# Nanobody substitutions at the surface of a MarR-family regulator

The target was a MarR-family DNA-binding transcriptional regulator from Burkholderiales: MVMDVVPAAMDAIRLAMRRGAYDHLSVPQFRCLNFVAQRPDCSISEIAAFLGVTMPTASAMADRLVKAGLVQAQAGAFDRRRSQLQATAAGQAQLAQIQQRAQADLETALAVCTSQELQSLQAGLALLGRIFRSDTPQR

The starting binder was a 117-residue nanobody (VHH): QLQLVESGGGLVQAGGSLRLSCTASGSVASEGWFRQGPGKEREFVAYISLQDGSIYYADSVKGRFTISRDNAKNTLYLQMNSLKSEDTAVYYCAAVVVEGGGGSDVWGKGTRVTVSS

The site comprised two target segments, Val66 to Gln72 and Ala87 to Gln100, together with the loop residue His24. Numbering is sequential along each chain and follows no antibody scheme. All structures and binding effects were computed rather than measured. Each round altered the best design so far, called the working design.

## Binder loops and adjoining strands

Round 1 introduced S104Q + D105M into the starting design, which could not be placed reliably on the target and so had no assignable contacts. Relative to that design, predicted binding deteriorated. The variant's placement was also uncertain, leaving no structural explanation, and it was dropped.

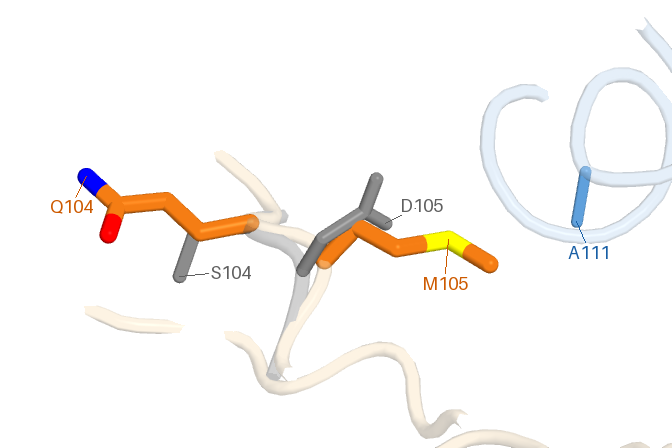
S104Q + D105M near target Ala111, with the old binder laid onto the new pose, old side chains in gray, new ones in orange and the target in blue. Throughout, dashed lines are the polar contacts of just the one model drawn; the text goes by what most predictions agree on, which may be fewer bonds.

Round 2 evaluated S30A + Y56H, again without known contacts for the old residues, and the prediction was unfavorable. No dependable binding mode emerged to explain the decline, and the starting design was retained.

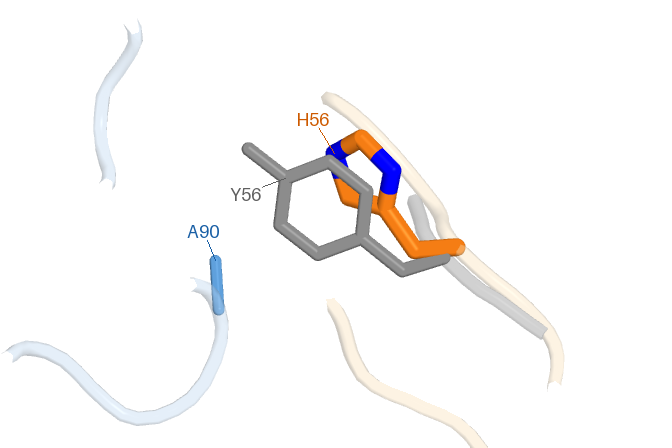
Y56H near target Ala90, with the old binder laid onto the new pose.

Round 3 tested A94T + V96M, enlarging two binder residues whose partners were likewise undefined. Were the binder to take on this pair, the expected result would be a loss of binding. The complex remained unresolved, and neither substitution was kept.

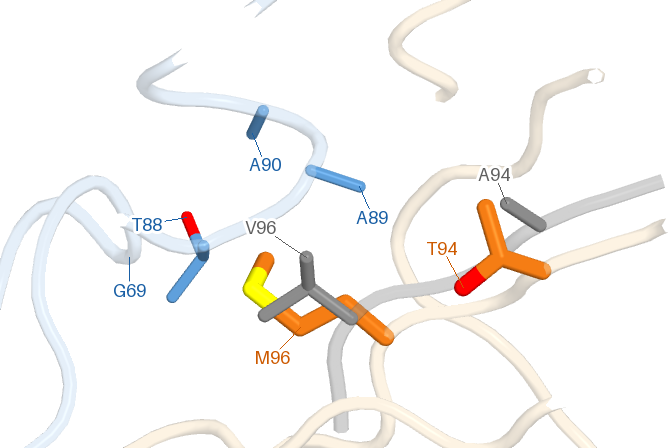
A94T + V96M with target Gly69, Thr88, Ala89 and Ala90.

## The Gln72 strand and the Ala90 helix

Round 4 applied A29D + D105T, still with no defined contacts to start from. For this pair, the computed verdict was strongly favorable, and the variant became the working design. Binder Thr105 hydrogen-bonded to target Gln72 through both backbone and side chain, and also to the backbone of target Ala89. Binder Asp29 made no persistent contact. The new bonds may have helped to seat the binder, but an indirect effect of Asp29 could not be excluded.

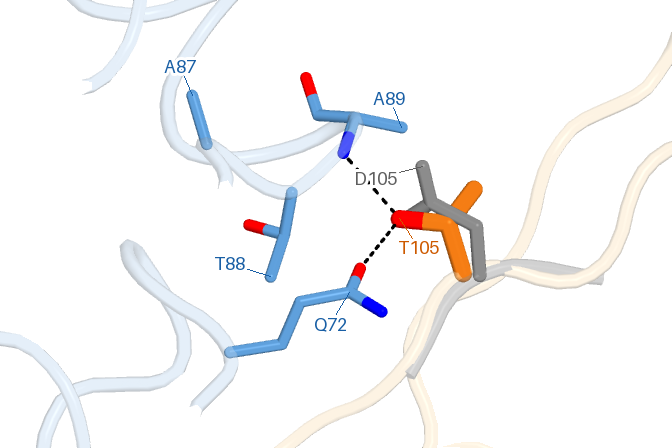
D105T with target Gln72, Ala87, Thr88 and Ala89.

Round 5 examined Y47I + Y56L. Binder Tyr47 had rested against target Ala89, Ala90 and Ala93 and hydrogen-bonded to the Ala90 backbone, while binder Tyr56 had touched target Ala93 and bonded to Gln94. Placed in the working design, the pair shifted predicted binding sharply downward and was rejected. The variant had no reliable placement, plausibly because aliphatic side chains supply neither a broad ring nor a hydroxyl.

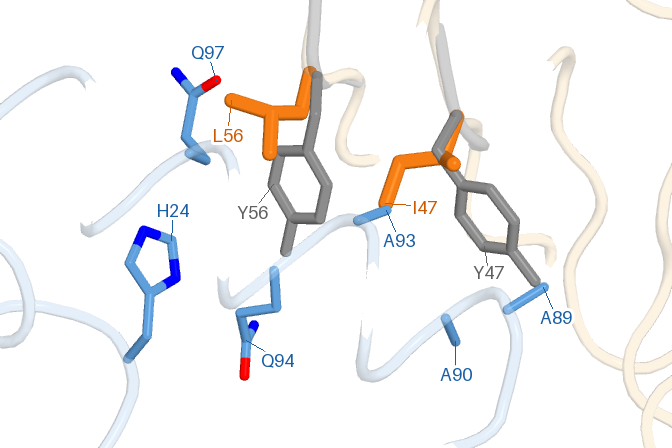
Y47I + Y56L laid onto the earlier pose, with target His24, Ala89, Ala90, Ala93, Gln94 and Gln97.

Round 6 combined G103S + T105D. Binder Gly103 had only grazed target Val66, Val71 and Gln72, and binder Thr105 had bonded to target Gln72 and Ala89. With these substitutions, modelled affinity rose, and both were carried forward. Ser103 hydrogen-bonded to the backbones of target Val66 and Val71. Asp105 bonded to target Gln72 and the Ala89 backbone and lay against Thr88. The added hydroxyl may have secured the loop, although its effect was not isolated. The return of the original aspartate showed that threonine was not required for a well-defined complex.

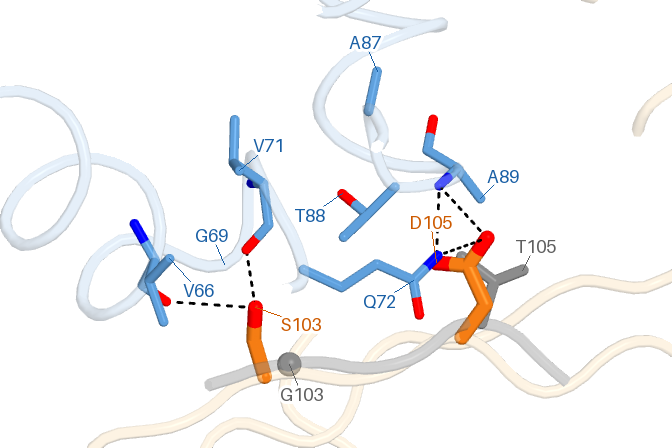
G103S + T105D with target Val66, Gly69, Val71, Gln72, Ala87, Thr88 and Ala89.

Round 7 introduced S49F + G102R. Binder Ser49 had lacked a steady partner, and binder Gly102 had brushed target Val66. Relative to the working design, predicted binding improved, and both substitutions were adopted. Phe49 packed against target Leu70 and Ala90, Arg102 still only brushed Val66, and binder Asp59 gained a hydrogen bond to target Gln100. Burial of a nonpolar patch by the new ring was a likely contributor, though the pair was tested only together.

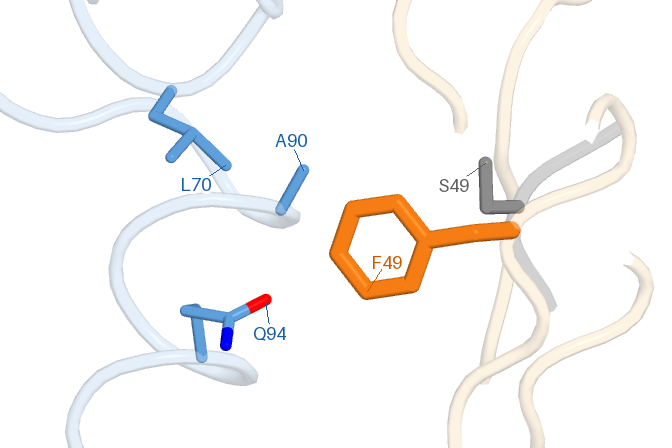
S49F with target Leu70, Ala90 and Gln94.

Round 8 made the substitutions S30T + Y56D. Binder Ser30 had made glancing contact with target Ala90, whereas binder Tyr56 had hydrogen-bonded to target His24 and Gln94 and lain along Gln94 and Gln97. On evaluation, the predicted effect was strongly unfavorable, and the pair was discarded. No trustworthy arrangement of the complex remained. A short, charged aspartate probably could not span the surface reached by tyrosine, though Thr30 may also have contributed.

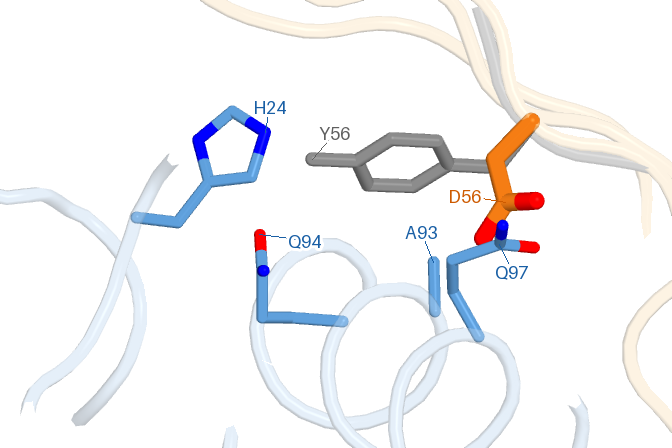
Y56D laid onto the earlier pose, with target His24, Ala93, Gln94 and Gln97.

## The Val66 to Gln72 segment and its neighbors

Round 9 tested S103A + S104T. Binder Ser103 had bonded to the backbones of target Val66 and Val71 and touched Gly69, while binder Ser104 had skimmed target Gln72. Were the binder to take on both, essentially no change in binding would be expected, so the working design stood. Ala103 packed against target Val66 and Gly69, Thr104 stayed peripheral, and binder Val96 gained contact with target Thr88. Close packing apparently made up for the lost hydrogen bonds.

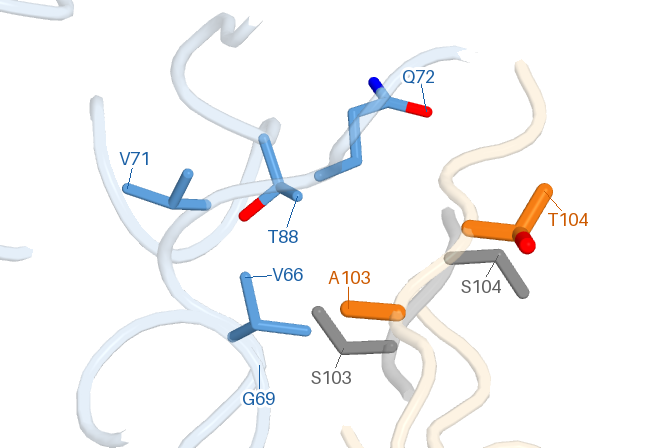
S103A + S104T with target Val66, Gly69, Val71, Gln72 and Thr88.

Round 10 examined G101I + D105R. Binder Gly101 had lightly touched target Val66 and Lys67, and binder Asp105 had engaged target Gln72, Thr88 and Ala89. Here the computed verdict was strongly unfavorable, and the pair was dropped. The binder could no longer be positioned reliably. A long, positive arginine may not have fitted where aspartate sat, or isoleucine may have restricted a loop that needed glycine's flexibility.

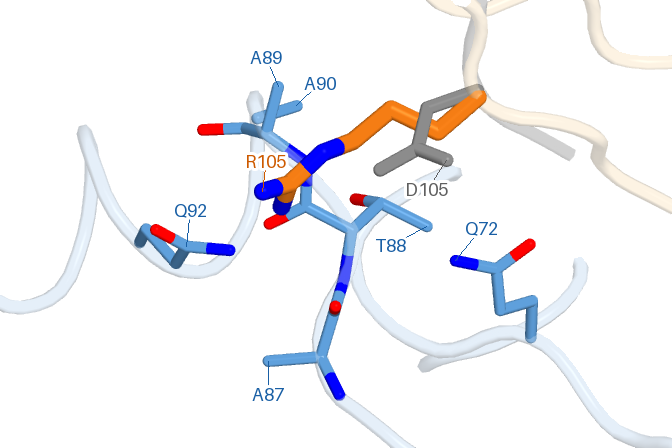
D105R laid onto the earlier pose, with target Gln72, Ala87, Thr88, Ala89, Ala90 and Gln92.

Round 11 applied Y47L + F49N. Binder Tyr47 had covered target Ala89, Ala90 and Ala93, and binder Phe49 had covered target Leu70 and Ala90. Placed in the working design, the pair shifted modelled binding unfavorably and was not kept. Leu47 preserved the alanine contacts but lost the hydrogen bond to the Ala90 backbone, and Asn49 found no stable partner. Binder Tyr56 also lost its bond to target His24. These losses seemingly outweighed new packing by binder Val96 on target Thr88 and Ala89, and by binder Asp105 on target Gln72.

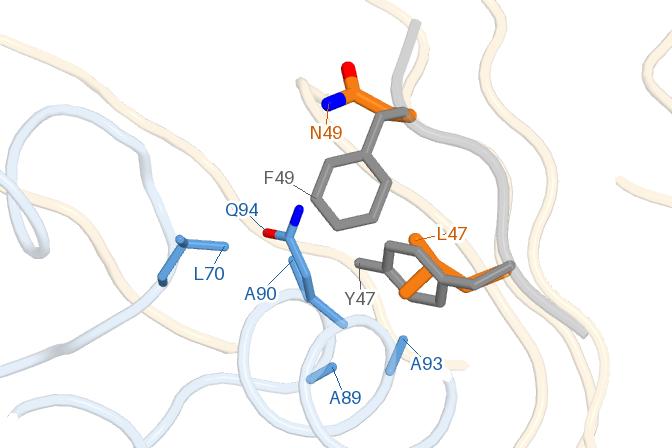
Y47L + F49N with target Leu70, Ala89, Ala90, Ala93 and Gln94.

Round 12 combined V98Y + D105N. Binder Val98 had leaned on target Lys67, and binder Asp105 had bridged target Gln72 and Ala89. With this pair, predicted affinity stayed about where it was, and the working design was retained. Tyr98 reached target Val66 as well as Lys67. Asn105 kept the contacts with target Thr88 and Ala89 and bonded to Gln72 through its own backbone. Nearby packing rearranged, and binder Ser103 lost its bond to target Val71. A negative charge at binder position 105 thus appeared dispensable.

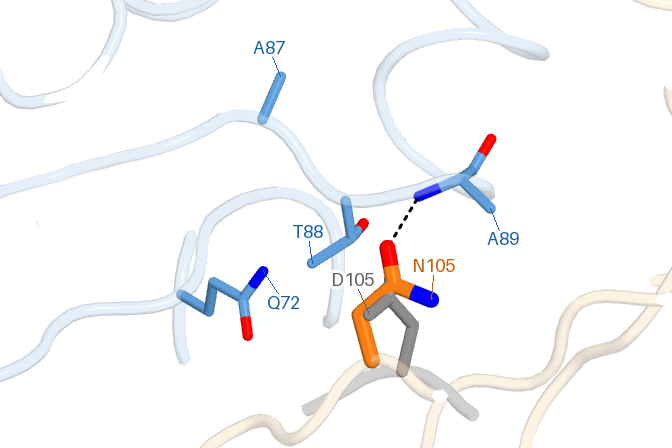
D105N with target Gln72, Ala87, Thr88 and Ala89.

Round 13 introduced V98I + S103A, replacing the valine beside target Lys67 and the serine bonded to target Val66 and Val71. Relative to the working design, computed binding was essentially unchanged, and neither was adopted. Ile98 and Ala103 both contacted target Gly69, while binder Tyr56 lost its hydrogen bond to target Gln94. As in round 9, the serine hydroxyl seemed unnecessary when another small residue took its place.

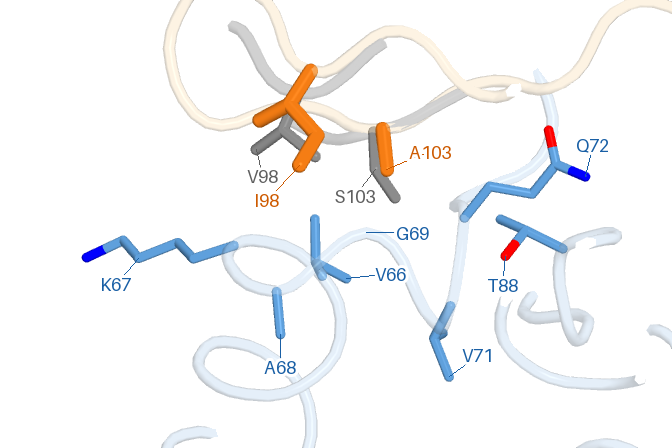
V98I + S103A with target Val66, Lys67, Ala68, Gly69, Val71, Gln72 and Thr88.

## The rim and center of the interface

Round 14 tested Q51R + S104I. Binder Gln51 had made no lasting contact, and binder Ser104 had only grazed target Gln72. On evaluation, the predicted effect was neutral, and the working design stood. Arg51 and Ile104 remained just as peripheral, although binder Val96 picked up contact with target Thr88. Both positions probably lay too far toward the edge for added charge or bulk to matter.

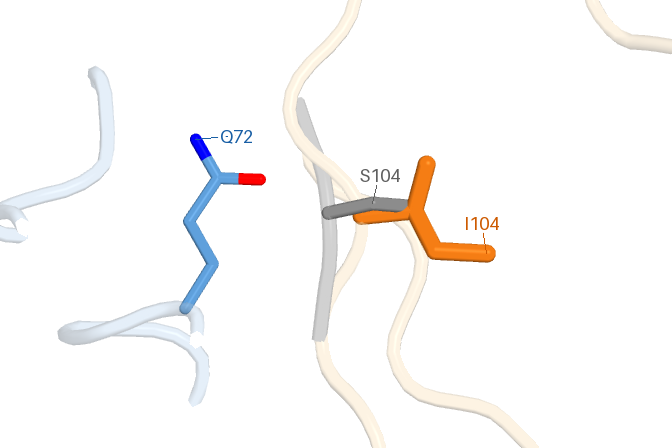
S104I with target Gln72.

Round 15 examined Y47R + S103D. Binder Tyr47 had lain across the target's helical alanines, and binder Ser103 had bonded to the target backbone on either side of Gly69. Were the binder to take on this pair, a large loss of binding would be expected, and it was rejected. No credible binding mode remained. Either charge could have been costly, since alanines offer arginine no countercharge and backbone carbonyls tend to repel aspartate.

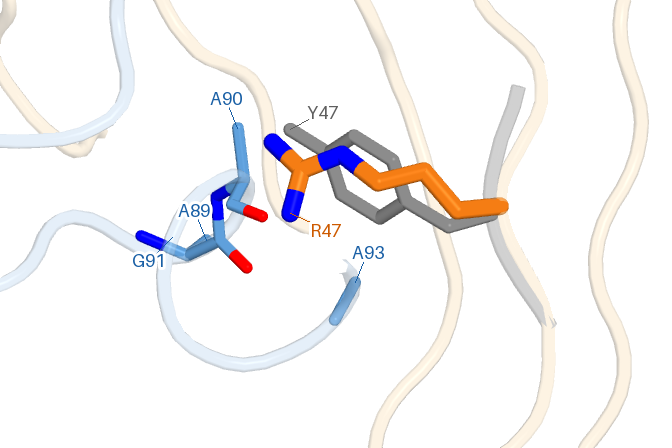
Y47R laid onto the earlier pose, with target Ala89, Ala90, Gly91 and Ala93.

Round 16 applied D52A + S54L. Binder Asp52 had lacked a consistent partner, and binder Ser54 had just reached target His24. The computed verdict was neutral, and the pair was not carried forward. Neither Ala52 nor Leu54 engaged the target steadily, suggesting that these side chains contributed little to the interface.

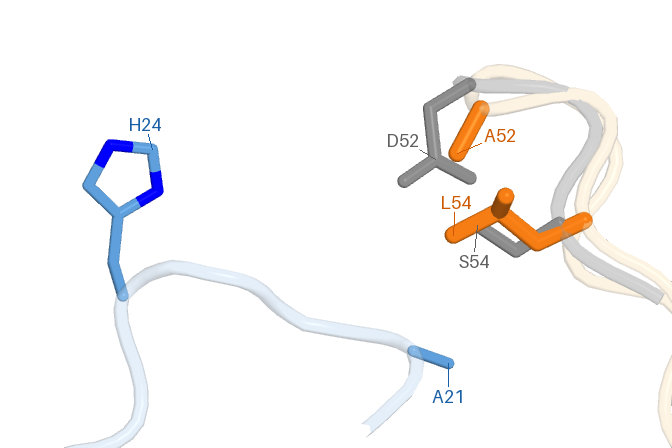
D52A + S54L with target Ala21 and His24.

Round 17 introduced V96Y + D105S. Binder Val96 had sat against target Gly69 and Ala90, and binder Asp105 had contacted target Gln72, Thr88 and Ala89. Placed in the working design, the pair shifted predicted binding steeply downward and was discarded. The binder's position became uncertain. Tyrosine may have been too large for the space between the two target segments, and serine may have been too short to replace aspartate.

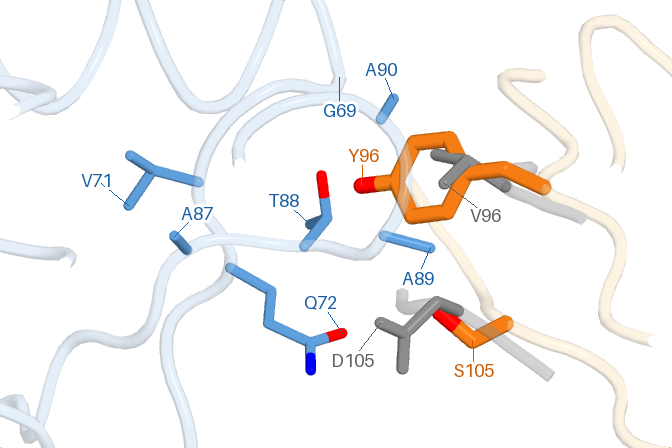
V96Y + D105S with target Gly69, Val71, Gln72, Ala87, Thr88, Ala89 and Ala90.

Round 18 combined Y47L + S103Y, replacing the tyrosine on the target's Ala90 helix and the serine beside target Gly69. With these substitutions, modelled affinity fell sharply, and neither was kept. The complex was no longer well defined. Because Leu47 had still permitted a defined complex in round 11, crowding by Tyr103 was the more likely cause, though it was not tested alone.

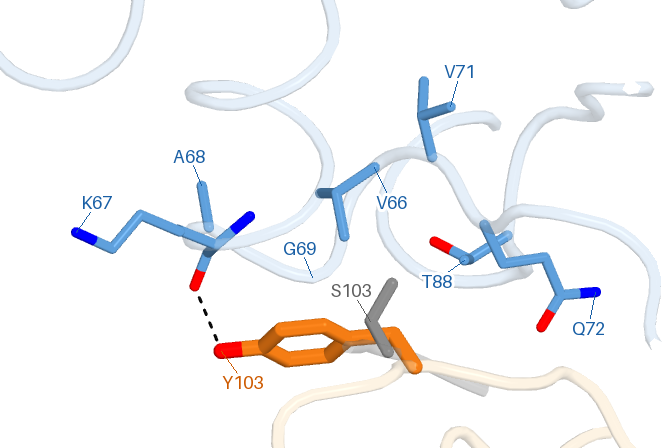
S103Y with target Val66, Lys67, Ala68, Gly69, Val71, Gln72 and Thr88.

## The whole interface

The best design overall was that of round 7, which differed from the start by A29D + S49F + G102R + G103S: QLQLVESGGGLVQAGGSLRLSCTASGSVDSEGWFRQGPGKEREFVAYIFLQDGSIYYADSVKGRFTISRDNAKNTLYLQMNSLKSEDTAVYYCAAVVVEGGRSSDVWGKGTRVTVSS

Its predicted binding was far better than that of the start, and its interface was modelled with moderate confidence.

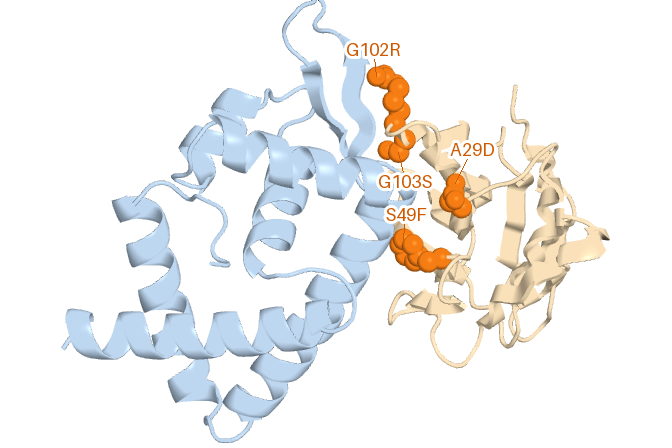
The final complex, with the target in pale blue, the binder in pale orange and side chains that differ from the start as orange spheres.

The predictions favored aromatic coverage of the target's alanine-rich helix, where small side chains leave room for broad rings. Binder Tyr47 covered target Ala89, Ala90 and Ala93, binder Phe49 reached target Leu70 and Ala90, and binder Tyr56 combined packing with hydrogen bonds to target His24 and Gln94. Binder Phe34, Phe44 and Trp107 extended this surface, and binder Tyr57 and Asp59 bonded to target Gln100, but these positions were never varied.

Along target Val66 to Gln72, the predictions favored compact binder residues: valine at 96, serine or alanine at 103, and a short hydrogen-bonding side chain such as aspartate or asparagine at 105. Binder position 98 accepted valine, isoleucine or tyrosine, and positions 51, 52, 54 and 104 tolerated the changes tried without benefit. The contacts did not reveal what binder Asp29 or Arg102 contributed.

With the caveat that every substitution was tested in a pair, the predictions argued against replacing the binder's rings at 47, 49 and 56, adding bulk at 96, placing charge or a large ring at 103, or putting a long side chain at 105.